The target was a YtkA-like domain-containing protein from Campylobacterales, possibly a single domain of it.

Target sequence: MKTLAKLLFVALLGAGTLHAAAFEKVANSNATHVTLTAEKPLTTGSNTIMLVIGDEKLSDAQVSIKVFMPAMPGMAHMEEMSEAKNLGGGKYETEVNFSMPGTWQMQILITPKEGKAIRVKTSFNI

Starting minibinder: DEDEDISEEELRRYFAEFRRRASYLIRAIREARRRGEPDPRIERLARLQLRGMVVLYRQFARRGDEEGIEILEEYRRRFLEVLQ

Predicted starting complex, target first:
């Protein structure tokens, strides 16, 4: 839960965290934390994104991804959807297409085998 | 509130975003076709954008903004050219 705080604290004490991914972002909804990583910076076109969900109750779930640019008058709507592959251990992998540069919103819908679905939201600049 | 009550500040913001998106789509379509690999996904988006830009036309017409209309006409010509 406090991985980002640990990284900041360690950096302030002169011990650094070695780079493991070109892209990393944590998305939160209440007690649910999703760590998003990619081996390359996110770009237009297809991107492979890893999702790590730390909650053991969500280690075997259906995970789907929706990315979109917010609607504006006079603009075409842009939305892409994908399903993530369950790699086990709370790790998931998906391919997400960004059709153009800009600020994209992402909704991560986590549906466990038992219990209610959880929606986690975040955004990126591409 | 798509085409009647857009404030001047909102119109400027939407127009700037339209120009950014339109310029990107035109370049991407042209480049993909130059490589012999046209991308139907981005061409569909360009056609949707062509239809959607009528909202901006109406807003500039209401205001008598001839510069805005002229810029939109330039983008319309560029879209039609690359989509041939």
């Amino acid at each position: 839960m406090k991985t980002l705080a640990k990284l900041l604290f360690v950096a302030l004490l002169g011990a650094g965290t070695l780079h493991a991914a070109a892209f990393e972002k944590v998305a939160n909804s209440n007690a649910t934390h999703v760590t998003l990583t990619a081996e390359k910076p996110l770009t237009t076109g297809s991107n492979t994104i890893m999702l790590v969900i730390g909650d053991e109750k969500l280690s075997d779930a259906q995970v789907s991804i929706k990315v979109f640019m917010p609607a504006m008058p006079g603009m075409a709507h842009m939305e892409e959807m994908s399903e993530a592959k369950n790699l086990g251990g709370g790790k998931y992998e998906t391919e997400v297409n960004f059709s153009m540069p800009g600020t994209w919103q992402m909704q991560i819908l986590i549906t466990p085998k038992e219990g209610k679905a959880i929606r986690v939201k975040t955004s990126f600049n591409i | 509130d798509e085409d009647e009550d857009i404030s001047e500040e909102e119109l400027r913001r939407y127009f700037a975003e339209f120009r950014r998106r339109a310029s990107y789509l035109i370049r991407a379509i042209r480049e993909a076709r130059r490589r012999g690999e046209p991308d139907p996904r981005i061409e569909r988006l360009a056609r949707l954008q062509l239809r959607g830009m009528v909202v901006l036309y109406r807003q500039f017409a209401r205001r008598g903004d001839e510069e805005g209309i002229e810029i939109l006409e330039e983008y319309r010509r560029r879209f039609l050219e690359v989509l041939q």

The structures and outcomes described here all came from computer models, and none was checked by experiment.

The first round tried L50N in the binder's second helix, and the variant ranked far lower than the starting design. L50 had no consistent contact with the target, yet with asparagine there the binder could not be placed reliably. The leucine may have supported the binder's own fold, which a polar side chain would do poorly.

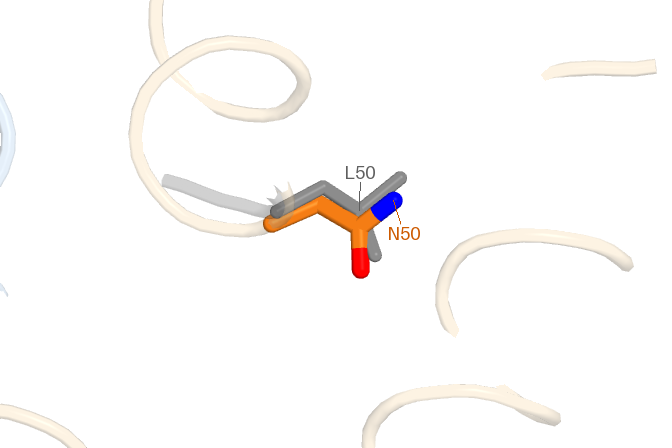
L50N laid onto the earlier design's pose, with the old side chain gray and the new one orange; target residues, blue in these close-ups, are too distant to appear here. The close-ups each come from a single predicted structure, whose polar contacts are dashed; the text follows the consensus of the predictions, so the two can differ.

With Y24F, in the first helix, predicted binding was much weaker. The tyrosine had rested against the target's M100 and P101, whereas the variant had no trustworthy bound model. Phenylalanine lacks only the hydroxyl, and those nonpolar contacts did not explain so large a drop.

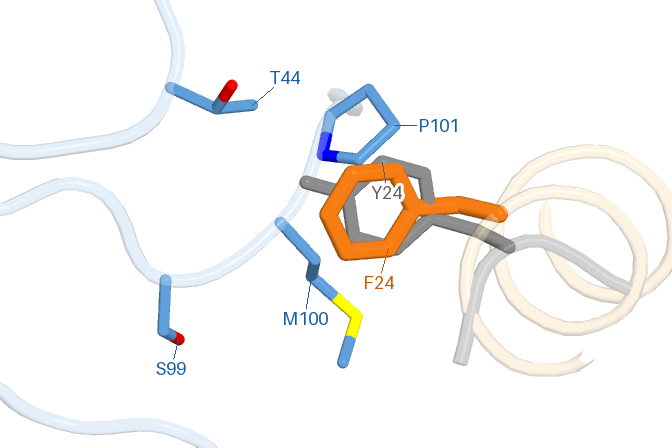
Y24F beside target residues T44, S99, M100 and P101.

Next door, L25R ranked far lower. L25 had lain against the target's M100, and with arginine the binding mode became uncertain. A charged group was probably a poor substitute for leucine beside a greasy methionine.

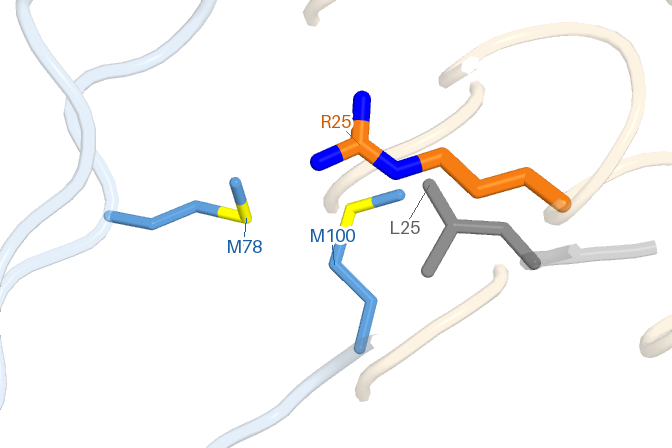
L25R with the target's M78 and M100.

R44K, in the second helix, left the ranking essentially unchanged. Neither side chain engaged the target consistently, although the binder's Q49 picked up a contact with the target's A76. The replacement kept the positive charge at an apparently peripheral position, and the starting design remained the current lead.

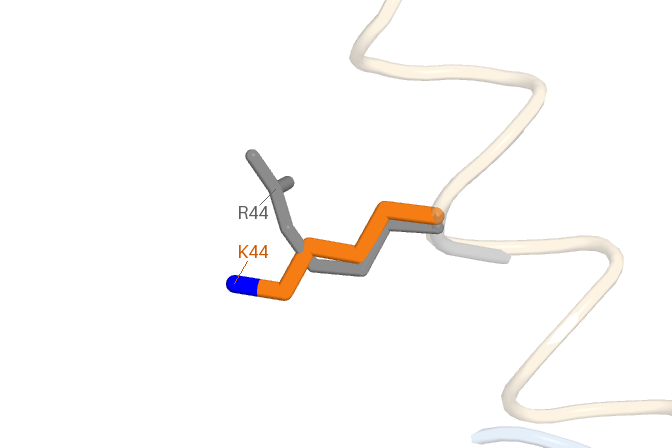
R44K, with no target residue near enough to be drawn.

G52A, further along that helix, was predicted to bind much more tightly. Glycine had only grazed the target's G74, while alanine sat against M75 in the same loop. The binder's I42 also gained contact with the target's S99, and Q49 with A76. The added methyl group plausibly filled a small gap, and alanine also favors a helix more than glycine does. This variant became the current lead.

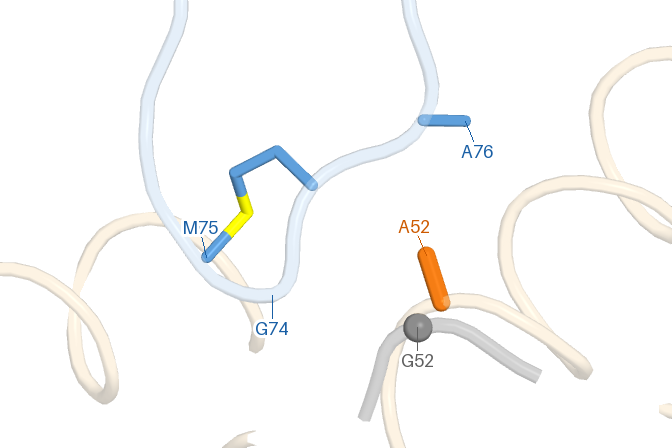
G52A next to the target's G74, M75 and A76.

L45M, built on that new lead, ranked lower. Leucine had contacted the target's M78, and methionine reached E80 and S99 as well. Elsewhere, the binder's Y14 gained the target's M75, but E17 lost M72, F18 lost M75, and R41 lost its hydrogen bond to N97. The longer side chain may have nudged the binder out of its best fit.

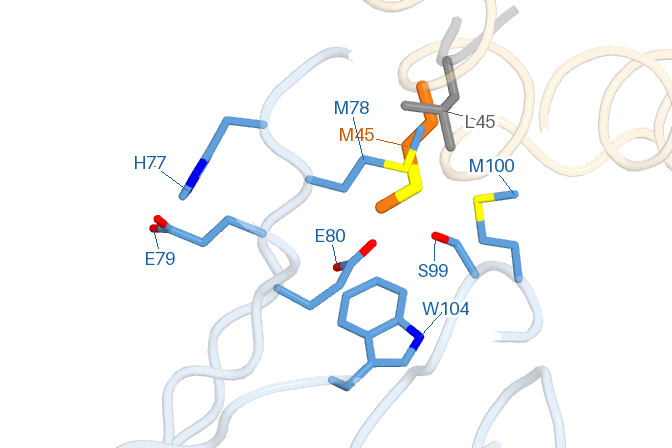
L45M among target residues including M78, E80 and S99.

Predicted binding was far weaker for M53F, in the second helix. M53 had only brushed the target's G74, and the phenylalanine variant could not be docked with confidence. A rigid ring may have been hard to accommodate, either against that loop or within the binder.

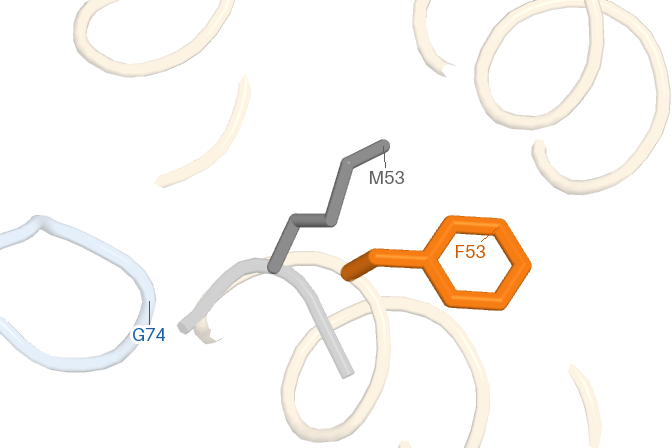
M53F laid onto the earlier design's pose, near the target's G74.

Back in the first helix, E17I ranked much lower. The glutamate had lain along the target's M72 and M75, and no reliable complex emerged with isoleucine. Nonpolar neighbors might seem to invite this replacement, but a short, branched side chain perhaps could not reproduce glutamate's reach.

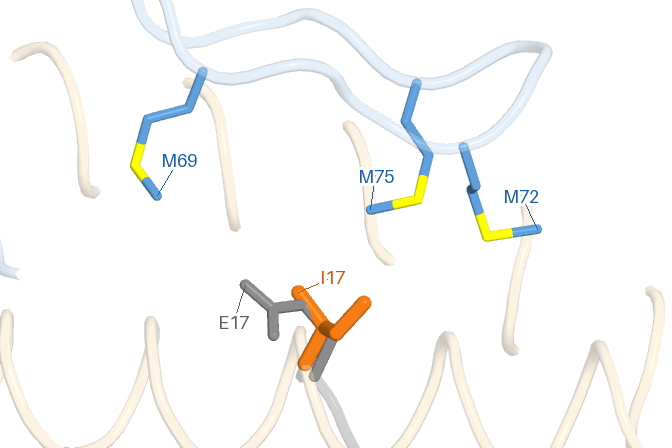
E17I with the target's M69, M72 and M75.

R20I, a turn further on, was predicted to bind much more weakly. Arginine had donated a hydrogen bond to the backbone of the target's P101, which isoleucine's side chain cannot do, and I20 found no lasting contact of its own. The binder's R41 also lost its hydrogen bond to the target's N97, and I42 left S99, so the cost may have been spread across the interface.

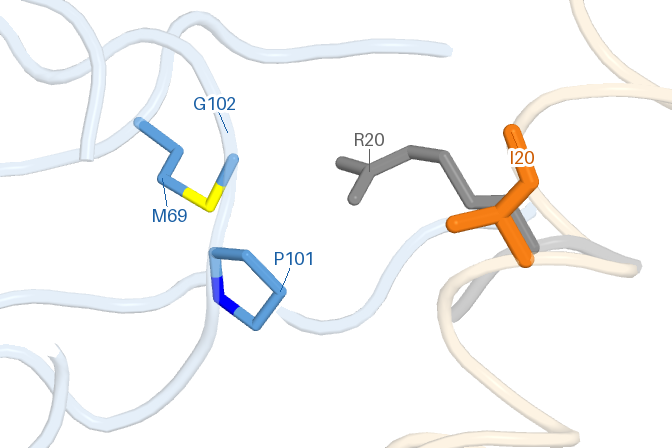
R20I near the target's M69, P101 and G102.

Y24I ranked lower than the current lead. Isoleucine kept the contact with the target's P101 but lost the one with M100, suggesting that it covered less of this patch than tyrosine. Why it preserved a bound pose when phenylalanine had not was unclear, though that earlier variant also lacked G52A.

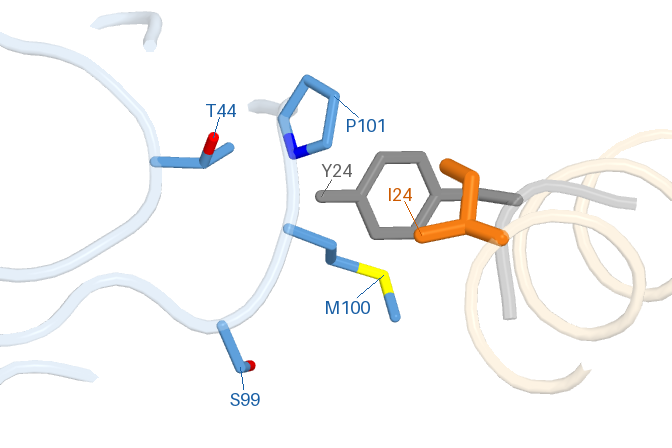
Y24I facing the target's T44, S99, M100 and P101.

With E17D, predicted binding was again much weaker. The contacts that glutamate made with the target's M72 and M75 gave way to an uncertain binding mode. Aspartate kept the charge but was one carbon shorter. Together with E17I, this suggested that length mattered here, or perhaps glutamate's greater preference for helices.

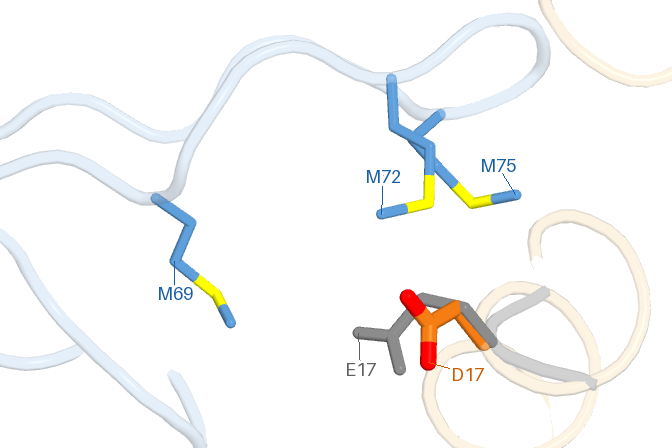
E17D laid onto the earlier design's pose, beside the target's M69, M72 and M75.

The Y24S variant ranked far lower. Serine removed the ring that had covered the target's M100 and P101, and the binder no longer had a dependable placement. Neither a small hydroxyl-bearing residue, a bare ring nor a branched hydrocarbon had matched tyrosine, so its particular combination of size and polarity seemed to matter.

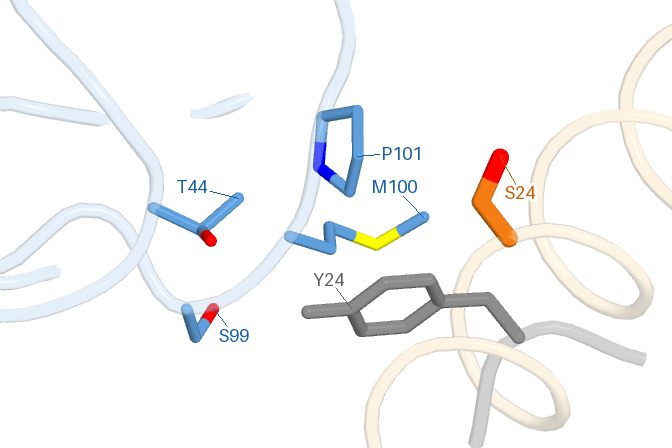
Y24S with target residues T44, S99, M100 and P101.

L45A was predicted to bind more tightly. Despite its size, alanine still contacted the target's M78. The binder's Y24 now touched and hydrogen-bonded to the target's T44, and Y14 gained M75. In exchange, E17 lost M72, F18 lost M75, and R20 lost its bond to the P101 backbone, which was evidently dispensable in this setting. Since methionine had ranked lower here, less bulk probably let the helices settle more favorably. The design carrying G52A and L45A became the current lead.

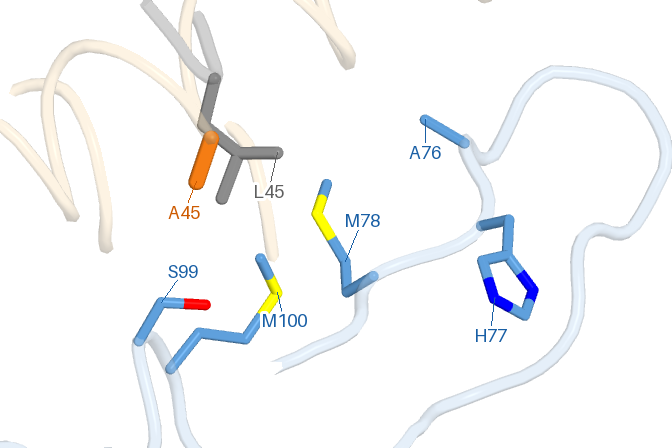
L45A near the target's A76, H77, M78, S99 and M100.

R21W, in the first helix, ranked far below that design. Arginine had contacted the target's M75 and M100, presumably through its flexible hydrocarbon stem, while the tryptophan variant gave no convincing complex. A broad, rigid ring may not have fitted among these methionines, however hydrophobic they were.

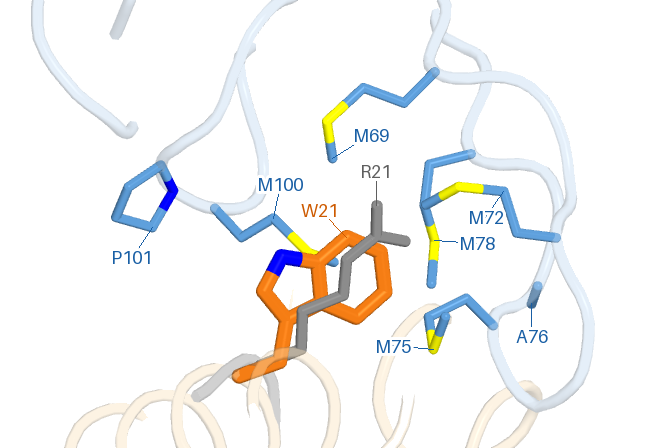
R21W laid onto the earlier design's pose, among target residues including M75, M78 and M100.

F18M, also in the first helix, made no real difference to predicted binding. Both side chains only skimmed the target's G74 and M75. The binder's A52 gained contact with the target's G74, while I42 lost S99. This marginal position seemed to accept either nonpolar residue, and the current lead kept its phenylalanine.

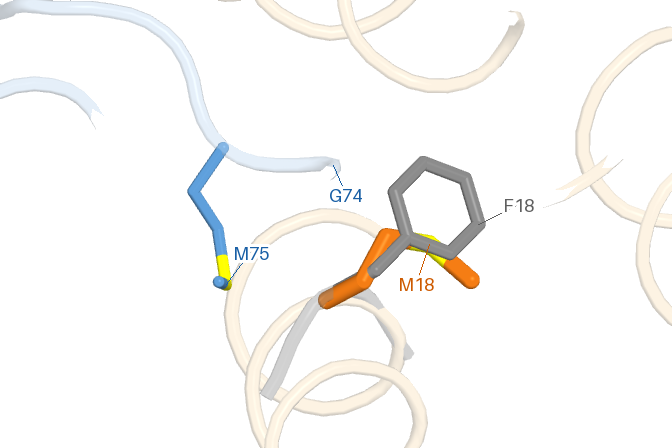
F18M beside the target's G74 and M75.

Predicted binding was weaker with V55Y, in the second helix. Valine had rested on the target's P73, and tyrosine extended to G74 too. The binder's Q49 gained the target's M75, but I6 lost P73 and Y14 lost M72. The large ring may have pushed the loop away from those other partners.

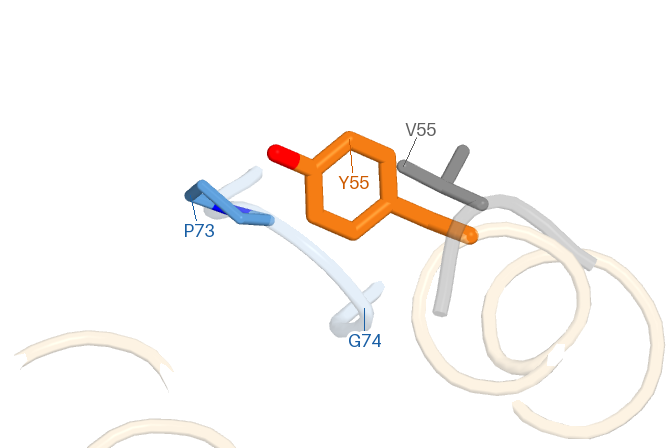
V55Y against the target's P73 and G74.

V55I ranked about level with the current lead. Isoleucine contacted the target's P73 just as valine had, with no changes elsewhere. There seemed to be room for an extra carbon but no reward for it, and valine stayed.

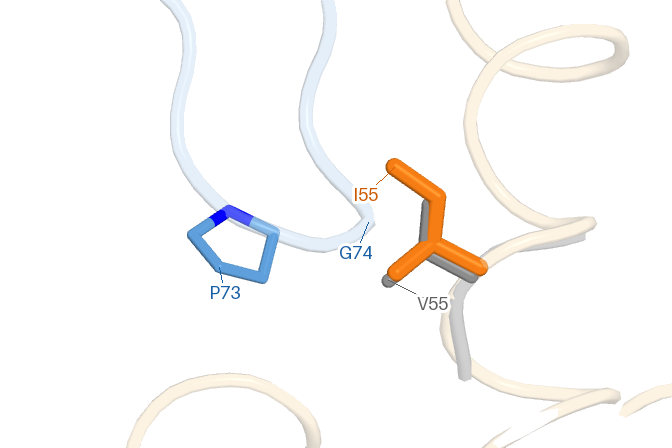
V55I with the target's P73 and G74.

Q49T, in the same helix, was predicted to bind far more weakly. Glutamine had hydrogen-bonded to the backbone of the target's G74 and A76, whereas threonine only lightly touched A76 and M78, probably because it was too short. The binder's I6 lost the target's P73, and Y24 lost its hold on T44. E17 regained M72, R20 recovered its bond to P101, and L48 met A76, but these did not compensate.

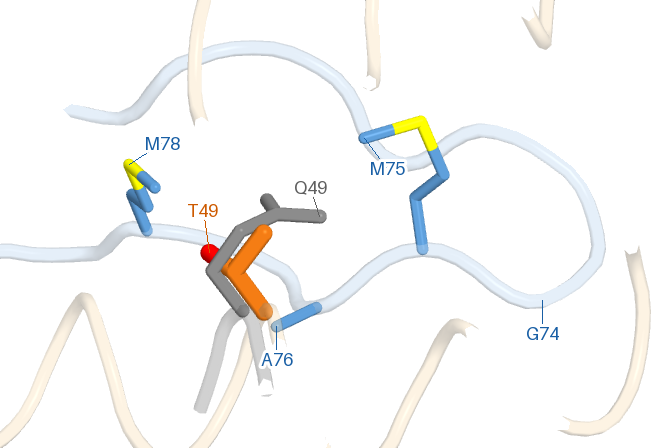
Q49T near the target's G74, M75, A76 and M78.

The best design overall carried just G52A and L45A. It ranked far higher than the start, and its interface was modelled with confidence.

Final minibinder: DEDEDISEEELRRYFAEFRRRASYLIRAIREARRRGEPDPRIERAARLQLRAMVVLYRQFARRGDEEGIEILEEYRRRFLEVLQ

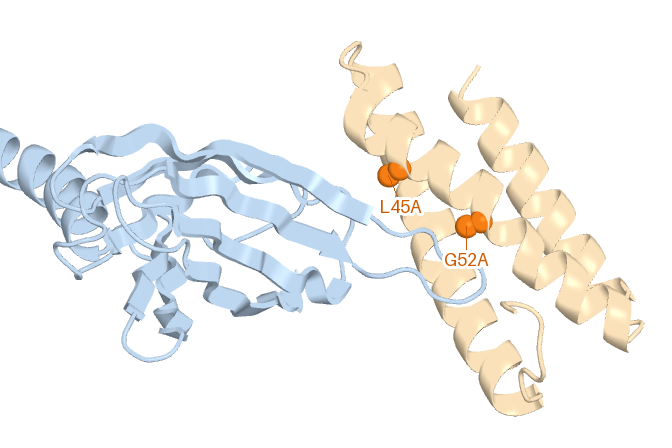
The final complex, with the target pale blue, the binder pale orange and the side chains that differ from the start shown as orange spheres.

For this target, the predictions favored a close fit to the methionine-rich stretch from M72 to M78 and to the patch at M100 and P101. On the binder's second helix, that meant alanine at 45 against the target's M78, alanine at 52 against M75 and A76, and glutamine at 49 to reach the loop backbone. Valine or isoleucine at 55 suited the target's P73, which the binder's I6 and Y14 also contacted.

On the first helix, the predictions favored the long, flexible E17 and R21 beside the target's M75, a nonpolar L25 against M100, and tyrosine at 24 to cover M100 and P101 and hydrogen-bond to T44. They also favored keeping the binder's R20, L50 and M53, despite little direct contact in the final model. The changes to avoid were bulky rings at 21, 53 or 55, a longer side chain at 45, shorter ones at 17 or 49, and polar residues at 25 or 50.